User: How does a binder grip a site where an exposed strand backbone lies among charged, polar and greasy side chains? The target is an HPr-rel-A system PqqD family peptide chaperone from Burkholderiales.

Target sequence: MKTHESVPTPPRWALTYGADLSIRVWDGDCLVHHALSNDTHRLAAWLVPALERLAQQPPAALDELAALMDADLESAADALQQLERLLLVRRC

Starting 86-residue minibinder: GNPIEYRKDGGTYIFRLGLPPEEGIKLLEELLEEIEKEARPSDESIVKWLKESIEEAKKSDPKEARIDLNFALAFIFIYLMRARSR

This is the structural model for those sequences.
């Protein structure tokens, strides 16, 4: 049995519970409609691959989402925290 | 409450149309008519998306129409932001 420090499990992400997202993309921007809130968000288009991944096969880890967005981990984490504040995604 | 809302939260814009689809179509068509009078060639893609969203709403059941009209409203605001910054 090897001895090692416990490593915290990295957070995984999912869409907020009950979210049905509809997405329209054009010219570097996207519009994301959240069915439950009826809010439409104007977001940067580079976020779309992560949102689509989460809509299809939740949950996902940060490193996978960062790769899909072609972003470093810090930028991806900041983006996910912003989406979390907008109630579009959640940690799980 | 106000049937048309928009706000800025942390550098992102959030829009909501709280009207029933029939009323929303009527209002947004009136706004589209005004936009078409002044839109420039550089606005063509936004105006196209706005028109298509309204036309799709007319063909759709109320649930889908609500989504389409919310996209149309968002395109109206994007147009207005571009026009104002010129």
């Amino acid at each position: 049995m090897k001895t090692h420090e416990s490593v915290p499990t990295p957070p995984r992400w999912a869409l907020t519970y009950g979210a049905d997202l509809s997405i329209r993309v054009w010219d570097g921007d996207c519009l994301v409609h959240h069915a439950l809130s009826n809010d439409t968000h104007r977001l940067a288009a580079w976020l779309v691959p992560a949102l689509e991944r989460l809509a299809q096969q939740p949950p996902a880890a940060l490193d996978e989402l960062a790769a899909l967005m072609d972003a470093d981990l810090e930028s991806a984490a900041d983006a996910l925290q912003q989406l979390e504040r907008l109630l579009l995604v959640r940690r799980c | 409450g106000n049937p048309i809302e928009y706000r800025k939260d942390g550098g992102t814009y959030i829009f909501r149309l709280g009207l029933p689809p029939e009323e929303g179509i009527k209002l947004l068509e009136e706004l589209l008519e005004e936009i078409e009078k002044e839109a420039r060639p550089s606005d063509e893609s936004i105006v196209k998306w706005l028109k298509e969203s309204i036309e799709e709403a007319k063909k759709s059941d109320p649930k889908e129409a609500r989504i389409d009209l919310n996209f149309a409203l968002a395109f109206i605001f994007i147009y207005l932001m571009r026009a104002r910054s010129r």

Reply: It must replace the water around polar groups while covering nonpolar ones. The starting binder pairs its second strand with the target's backbone and lays its third helix across the neighboring side chains. All structures and outcomes here are computed, not measured. Each variant modifies the working design, the best so far, and residues are the binder's unless marked as the target's.

User: Which way does affinity move with R7P, F71R and I78V?

Reply: Sharply downward, in the prediction, with no reliable pose. Originally, R7 pairs with target D39, while F71 and I78 in the third helix both cover target L31. Proline may disturb the first strand, and arginine would be costly to bury at position 71.

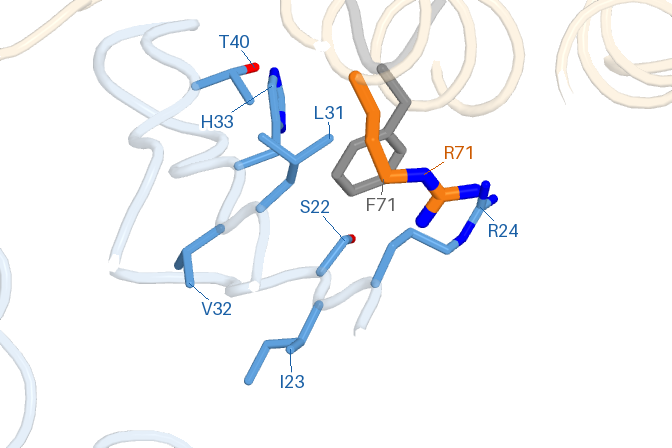
F71R is overlaid on the earlier pose near target R24, L31 and H33, with the old side chain gray, the new orange and the target blue. Throughout, dashed lines are the polar contacts of just the one model drawn; a bond that most other predictions lack is treated as absent in the text.

User: Do R7K, Y13F and F75P do anything to binding?

Reply: Yes, they greatly weaken predicted binding. F13 keeps its backbone bond to target R42, but K7 loses the salt bridge to target D39, and P75 leaves target W26 and L31. Proline probably also distorts the third helix.

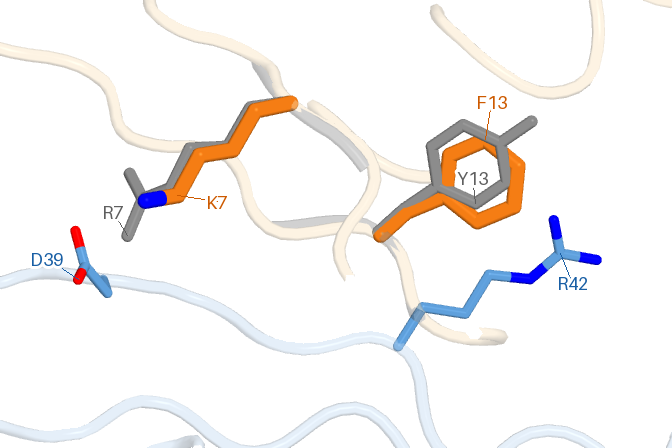
Y13F and R7K appear with target D39 and R42.

User: Is F15L, R66L and I78L a gain-of-binding variant?

Reply: No, it loses much of its predicted binding. Leucine cannot reproduce R66's hydrogen bond to target N38, and it reshapes position 78, which meets target W26, L31 and R42. Without a trustworthy pose, the cause stays uncertain.

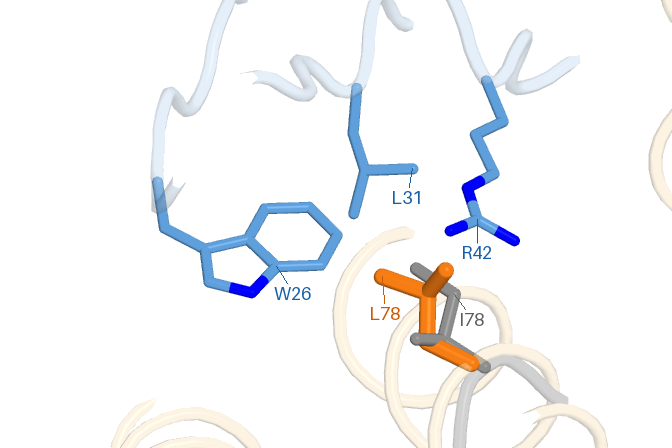
I78L is overlaid on the earlier pose beside target W26, L31 and R42.

User: Is the T12I, D68Y and F71Y variant predicted to bind more strongly?

Reply: No, far more weakly, and its placement is unresolved. D68Y removes the charge that pairs with target R24, while F71Y adds a hydroxyl to a closely surrounded ring. Either could contribute.

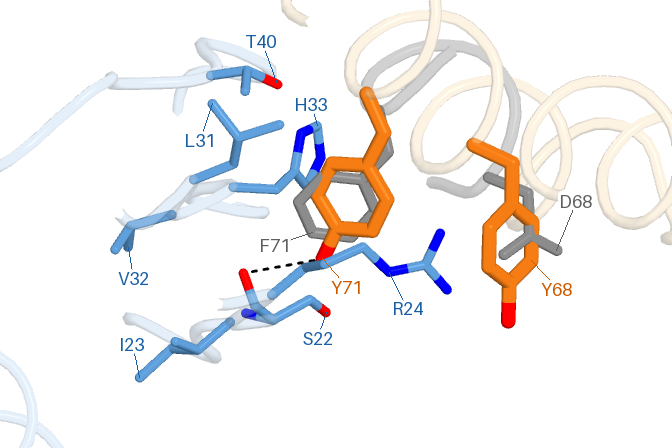
F71Y and D68Y appear near target S22, R24, L31 and H33.

User: Where does affinity go with T12I, E33K and R66L?

Reply: Predicted affinity falls steeply, and no dependable complex emerges. E33 in the first helix has no regular target partner, whereas R66 bonds to target N38. Both R66L variants fare badly, suggesting that bond matters, though neither isolates it.

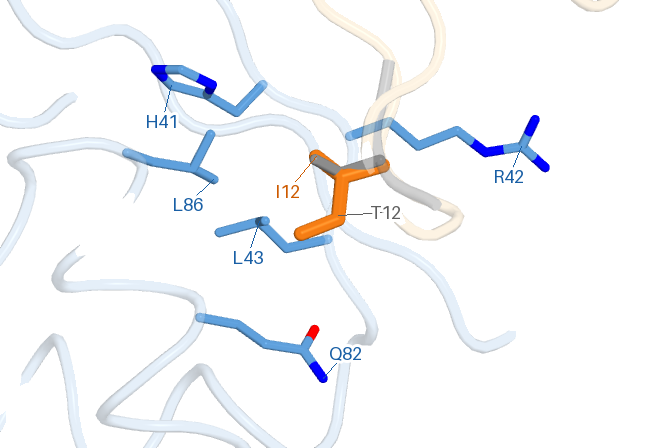
T12I appears near target L43, Q82 and L86.

User: Do F15L, F71I and F75M affect binding at all?

Reply: Yes, modelled binding is much weaker. L15 retains its backbone bond to target T40, and M75 still meets target W26 and L31. However, I71 lacks the phenyl ring's reach to target S22, I23 and T40, and I78 slips off target W26. New contacts elsewhere apparently cannot repay the lost coverage.

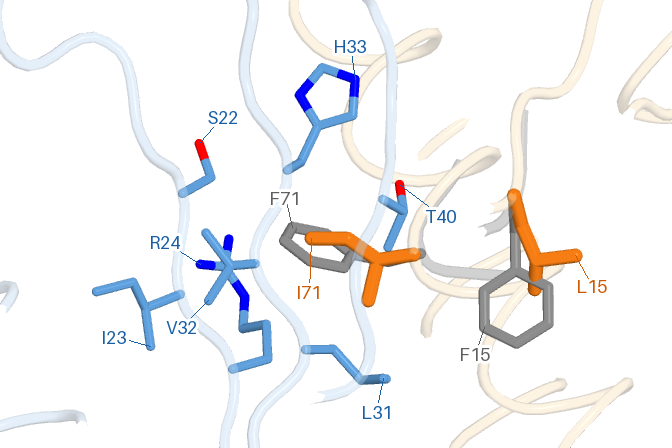
F71I and F15L appear near target S22, L31, H33 and T40.

User: Should R16K, L17F and I78R count as a gain?

Reply: No, a large loss of binding is predicted, with no credible pose. R16 normally pairs with target D39, and L17 bonds through its backbone to target N38. I78R would put a positive charge near target R42 in place of nonpolar packing, a plausible penalty.

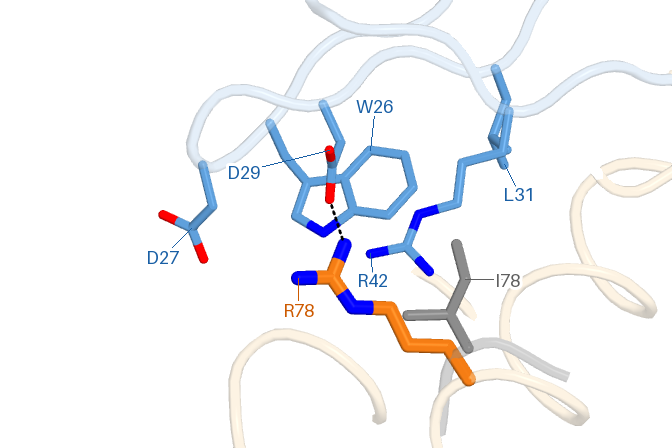
I78R appears near target W26, L31 and R42.

User: Does the I14T, E22K and S53D variant bind more strongly?

Reply: Yes, it is predicted to, and it becomes the working design. On the second strand, T14 keeps isoleucine's contacts with target D39 and H41 and adds a hydrogen bond to that histidine. In the second helix, D53 takes over from D68 as the salt-bridge partner of target R24, which serine only grazes. S45 and W49 also engage target W26 and R24, respectively, while K22 has no lasting contact. The new polar pairs likely help, but their shares are unknown.

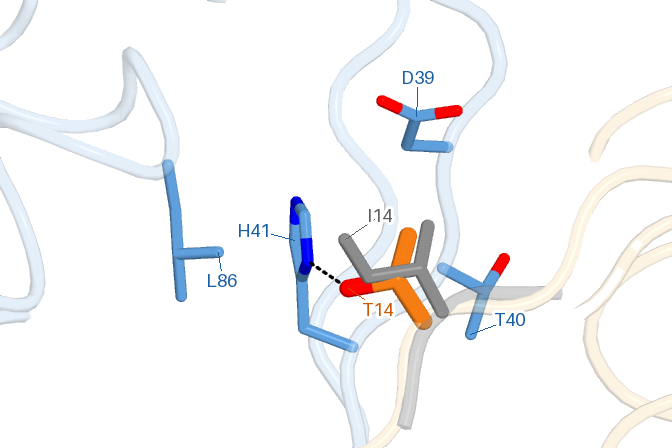
I14T appears near target D39, T40 and H41.

User: Which direction does affinity take with T14S, L17H and W49Y?

Reply: Far downward, by prediction, leaving the pose uncertain. Serine keeps T14's hydroxyl but lacks the branching that favors strands, and tyrosine offers target R24 a smaller face than W49 does. Those are possible costs, inseparable from L17H.

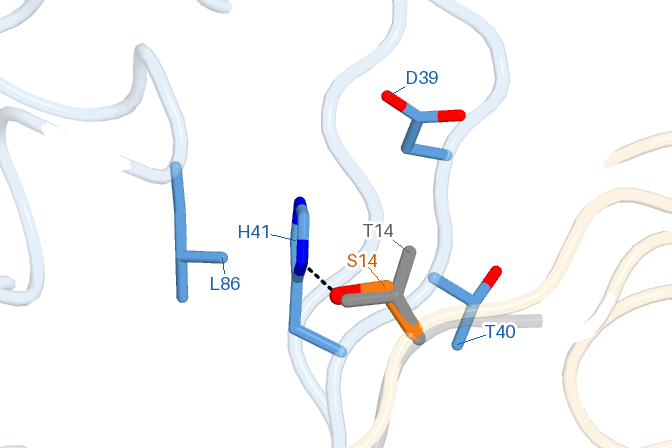
T14S appears near target D39 and H41.

User: Do I4Y, Y13L and F15A change binding?

Reply: Not really; they are predicted to be neutral and are not kept. Position 4 stays off the interface. L13 and A15 give up aromatic packing against target R42 but preserve their backbone bonds to target R42 and T40, so strand pairing seems to matter more than these rings.

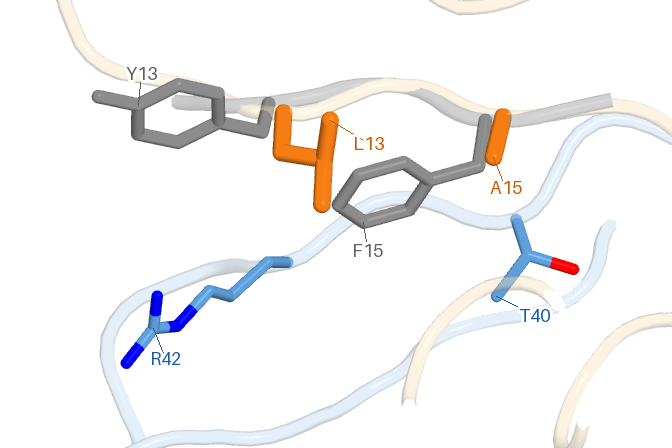
F15A and Y13L appear with target T40 and R42.

User: Does the T12I, S45E and W49F variant gain binding?

Reply: No, predicted binding is level, so the working design stands. I12 reaches target Q82 and L86 as well as L43, E45 retains a hydrogen bond to target W26, and F49 contacts target W26 instead of R24. Meanwhile, I78 loses target R42. Added contacts need not bring a net benefit.

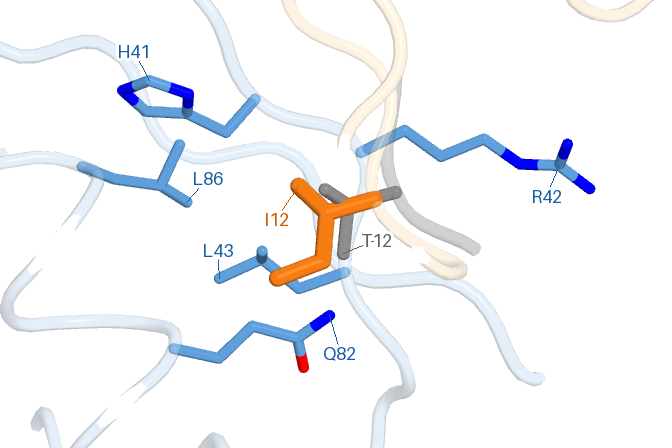
T12I is drawn beside target L43, Q82 and L86.

User: Is tighter binding expected with K8L, D9E and F75Y?

Reply: Yes, it is predicted to be tighter, and these mutations join the working design. Y75 covers target W26 and L31 as phenylalanine does. On the first strand, L8 has no regular partner and E9 only brushes target L86. T12 gains target L86, but the S45 bond to target W26 and W49's contact with target R24 disappear. These contacts do not clearly explain the improvement.

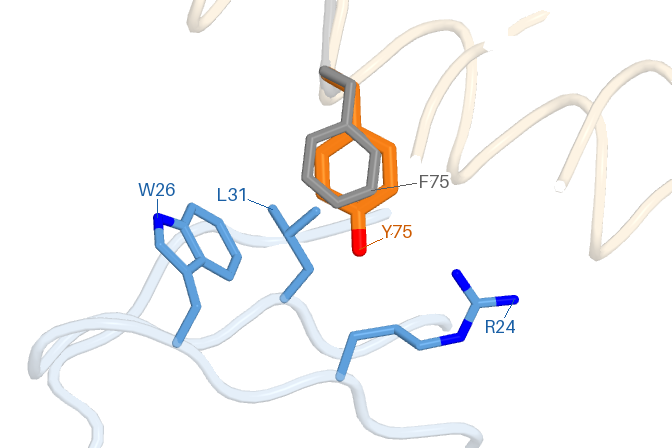
F75Y appears with target R24, W26 and L31.

User: How does affinity move with F15A, S60A and I67T?

Reply: Downward, in the model. A15 keeps its backbone bond to target T40, loop position 60 stays off the target, and T67 actually sits more closely against target H33. The contacts leave this loss unexplained.

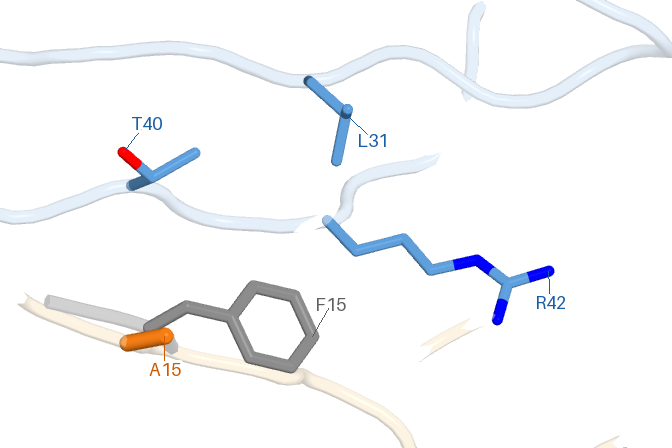
F15A appears with target L31, T40 and R42.

User: Do Y13L, F15A and L50I make any difference?

Reply: Not really; computed binding is similar, and they are left behind. Both backbone bonds survive, and position 50 remains outside the interface. I78 loses target L31, perhaps offset by D68 pairing with target R24 and A74 meeting target T40.

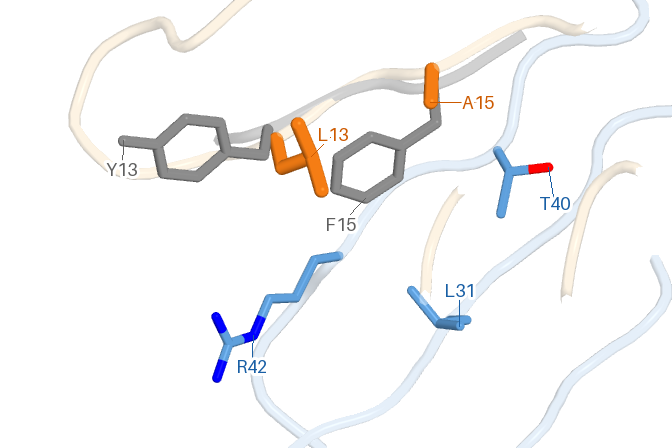
F15A and Y13L appear with target L31, T40 and R42.

User: Is Y13L, F15A and D68L a gain-of-binding combination?

Reply: No, it is predicted to be neutral and is not adopted. Strand pairing persists, although T12 loses target L86 and I78 loses target L31. Position 68 only skims target R24 before and after, so its charge seems dispensable with D53 present.

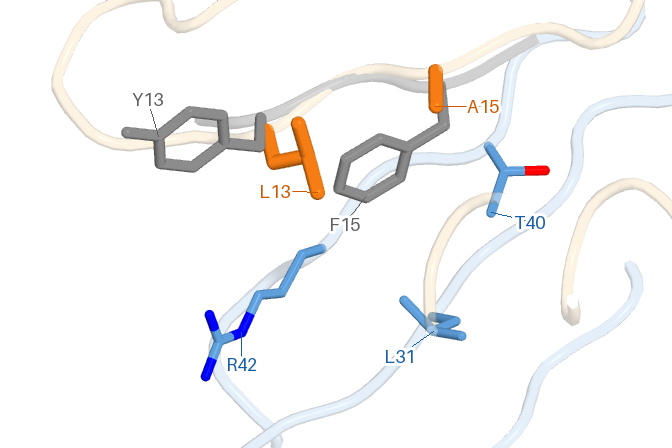
F15A and Y13L are drawn beside target L31, T40 and R42.

User: Should T12I, G18N and F71Y give stronger binding?

Reply: No, predicted binding is far weaker. Y71 hydrogen-bonds to target S22 but loses target T40, suggesting the hydroxyl shifts the ring. I12 also forfeits threonine's hydrogen bond to target Q82, though T12I appears in an earlier neutral variant. N18 makes no steady contact, but replacing a loop glycine could cause strain.

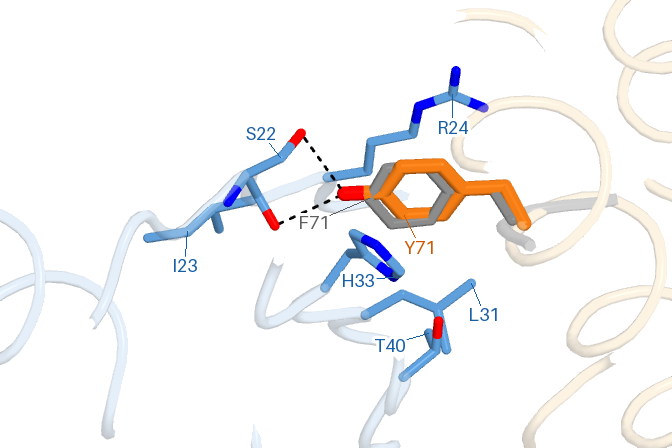
F71Y appears near target S22, L31, H33 and T40.

User: Which way does affinity go with Y13R, N70I and F71Y?

Reply: Steeply downward in the prediction, with no convincing pose. Isoleucine cannot supply N70's hydrogen bond to target N38, and R13 could repel target R42. Every F71Y variant does badly, though always alongside other mutations.

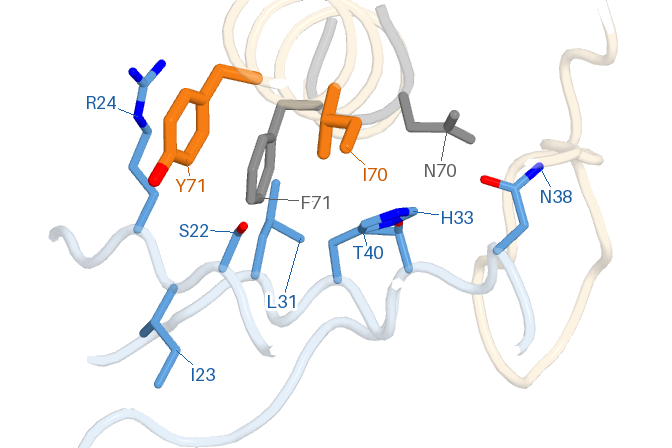
F71Y and N70I appear near target S22, H33, N38 and T40.

User: Which design is best overall, and what does this target want?

Reply: The best carries K8L, D9E, I14T, E22K, S53D and F75Y. It is predicted to bind far better than the start, with a confidently modelled interface.

Final sequence: GNPIEYRLEGGTYTFRLGLPPKEGIKLLEELLEEIEKEARPSDESIVKWLKEDIEEAKKSDPKEARIDLNFALAYIFIYLMRARSR

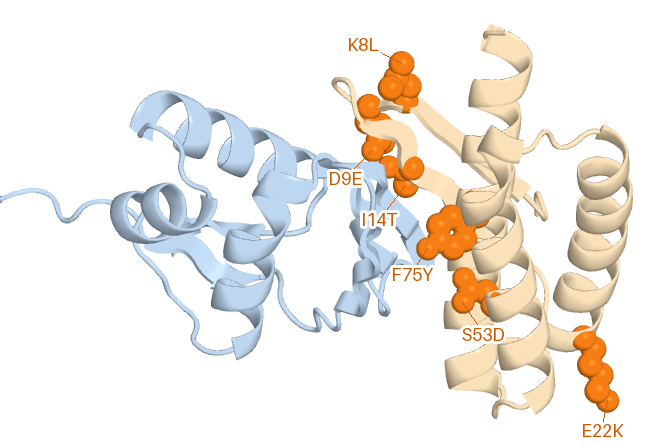
The final complex shows the target in pale blue and the binder in pale orange, with mutated side chains as orange spheres.

The predictions favor backbone bonds from positions 13, 15 and 17 to target R42, T40 and N38. The rings at 13 and 15 can be replaced together, although F15A also occurs in a weaker variant lacking Y13L. Around that strand, they favor matched polar partners: R7 and R16 for target D39, T14 for target H41, R66 and N70 for target N38, and D53 for target R24.

Over the patch around target L31, they favor phenylalanine at 71, an aromatic ring at 75 and isoleucine at 78. Because mutations come in groups, the warnings are inferences: avoid proline in the contacting strands and helices, keep hydrogen-bonding side chains beside target N38, and avoid adding charge or changing shape at 71 and 78.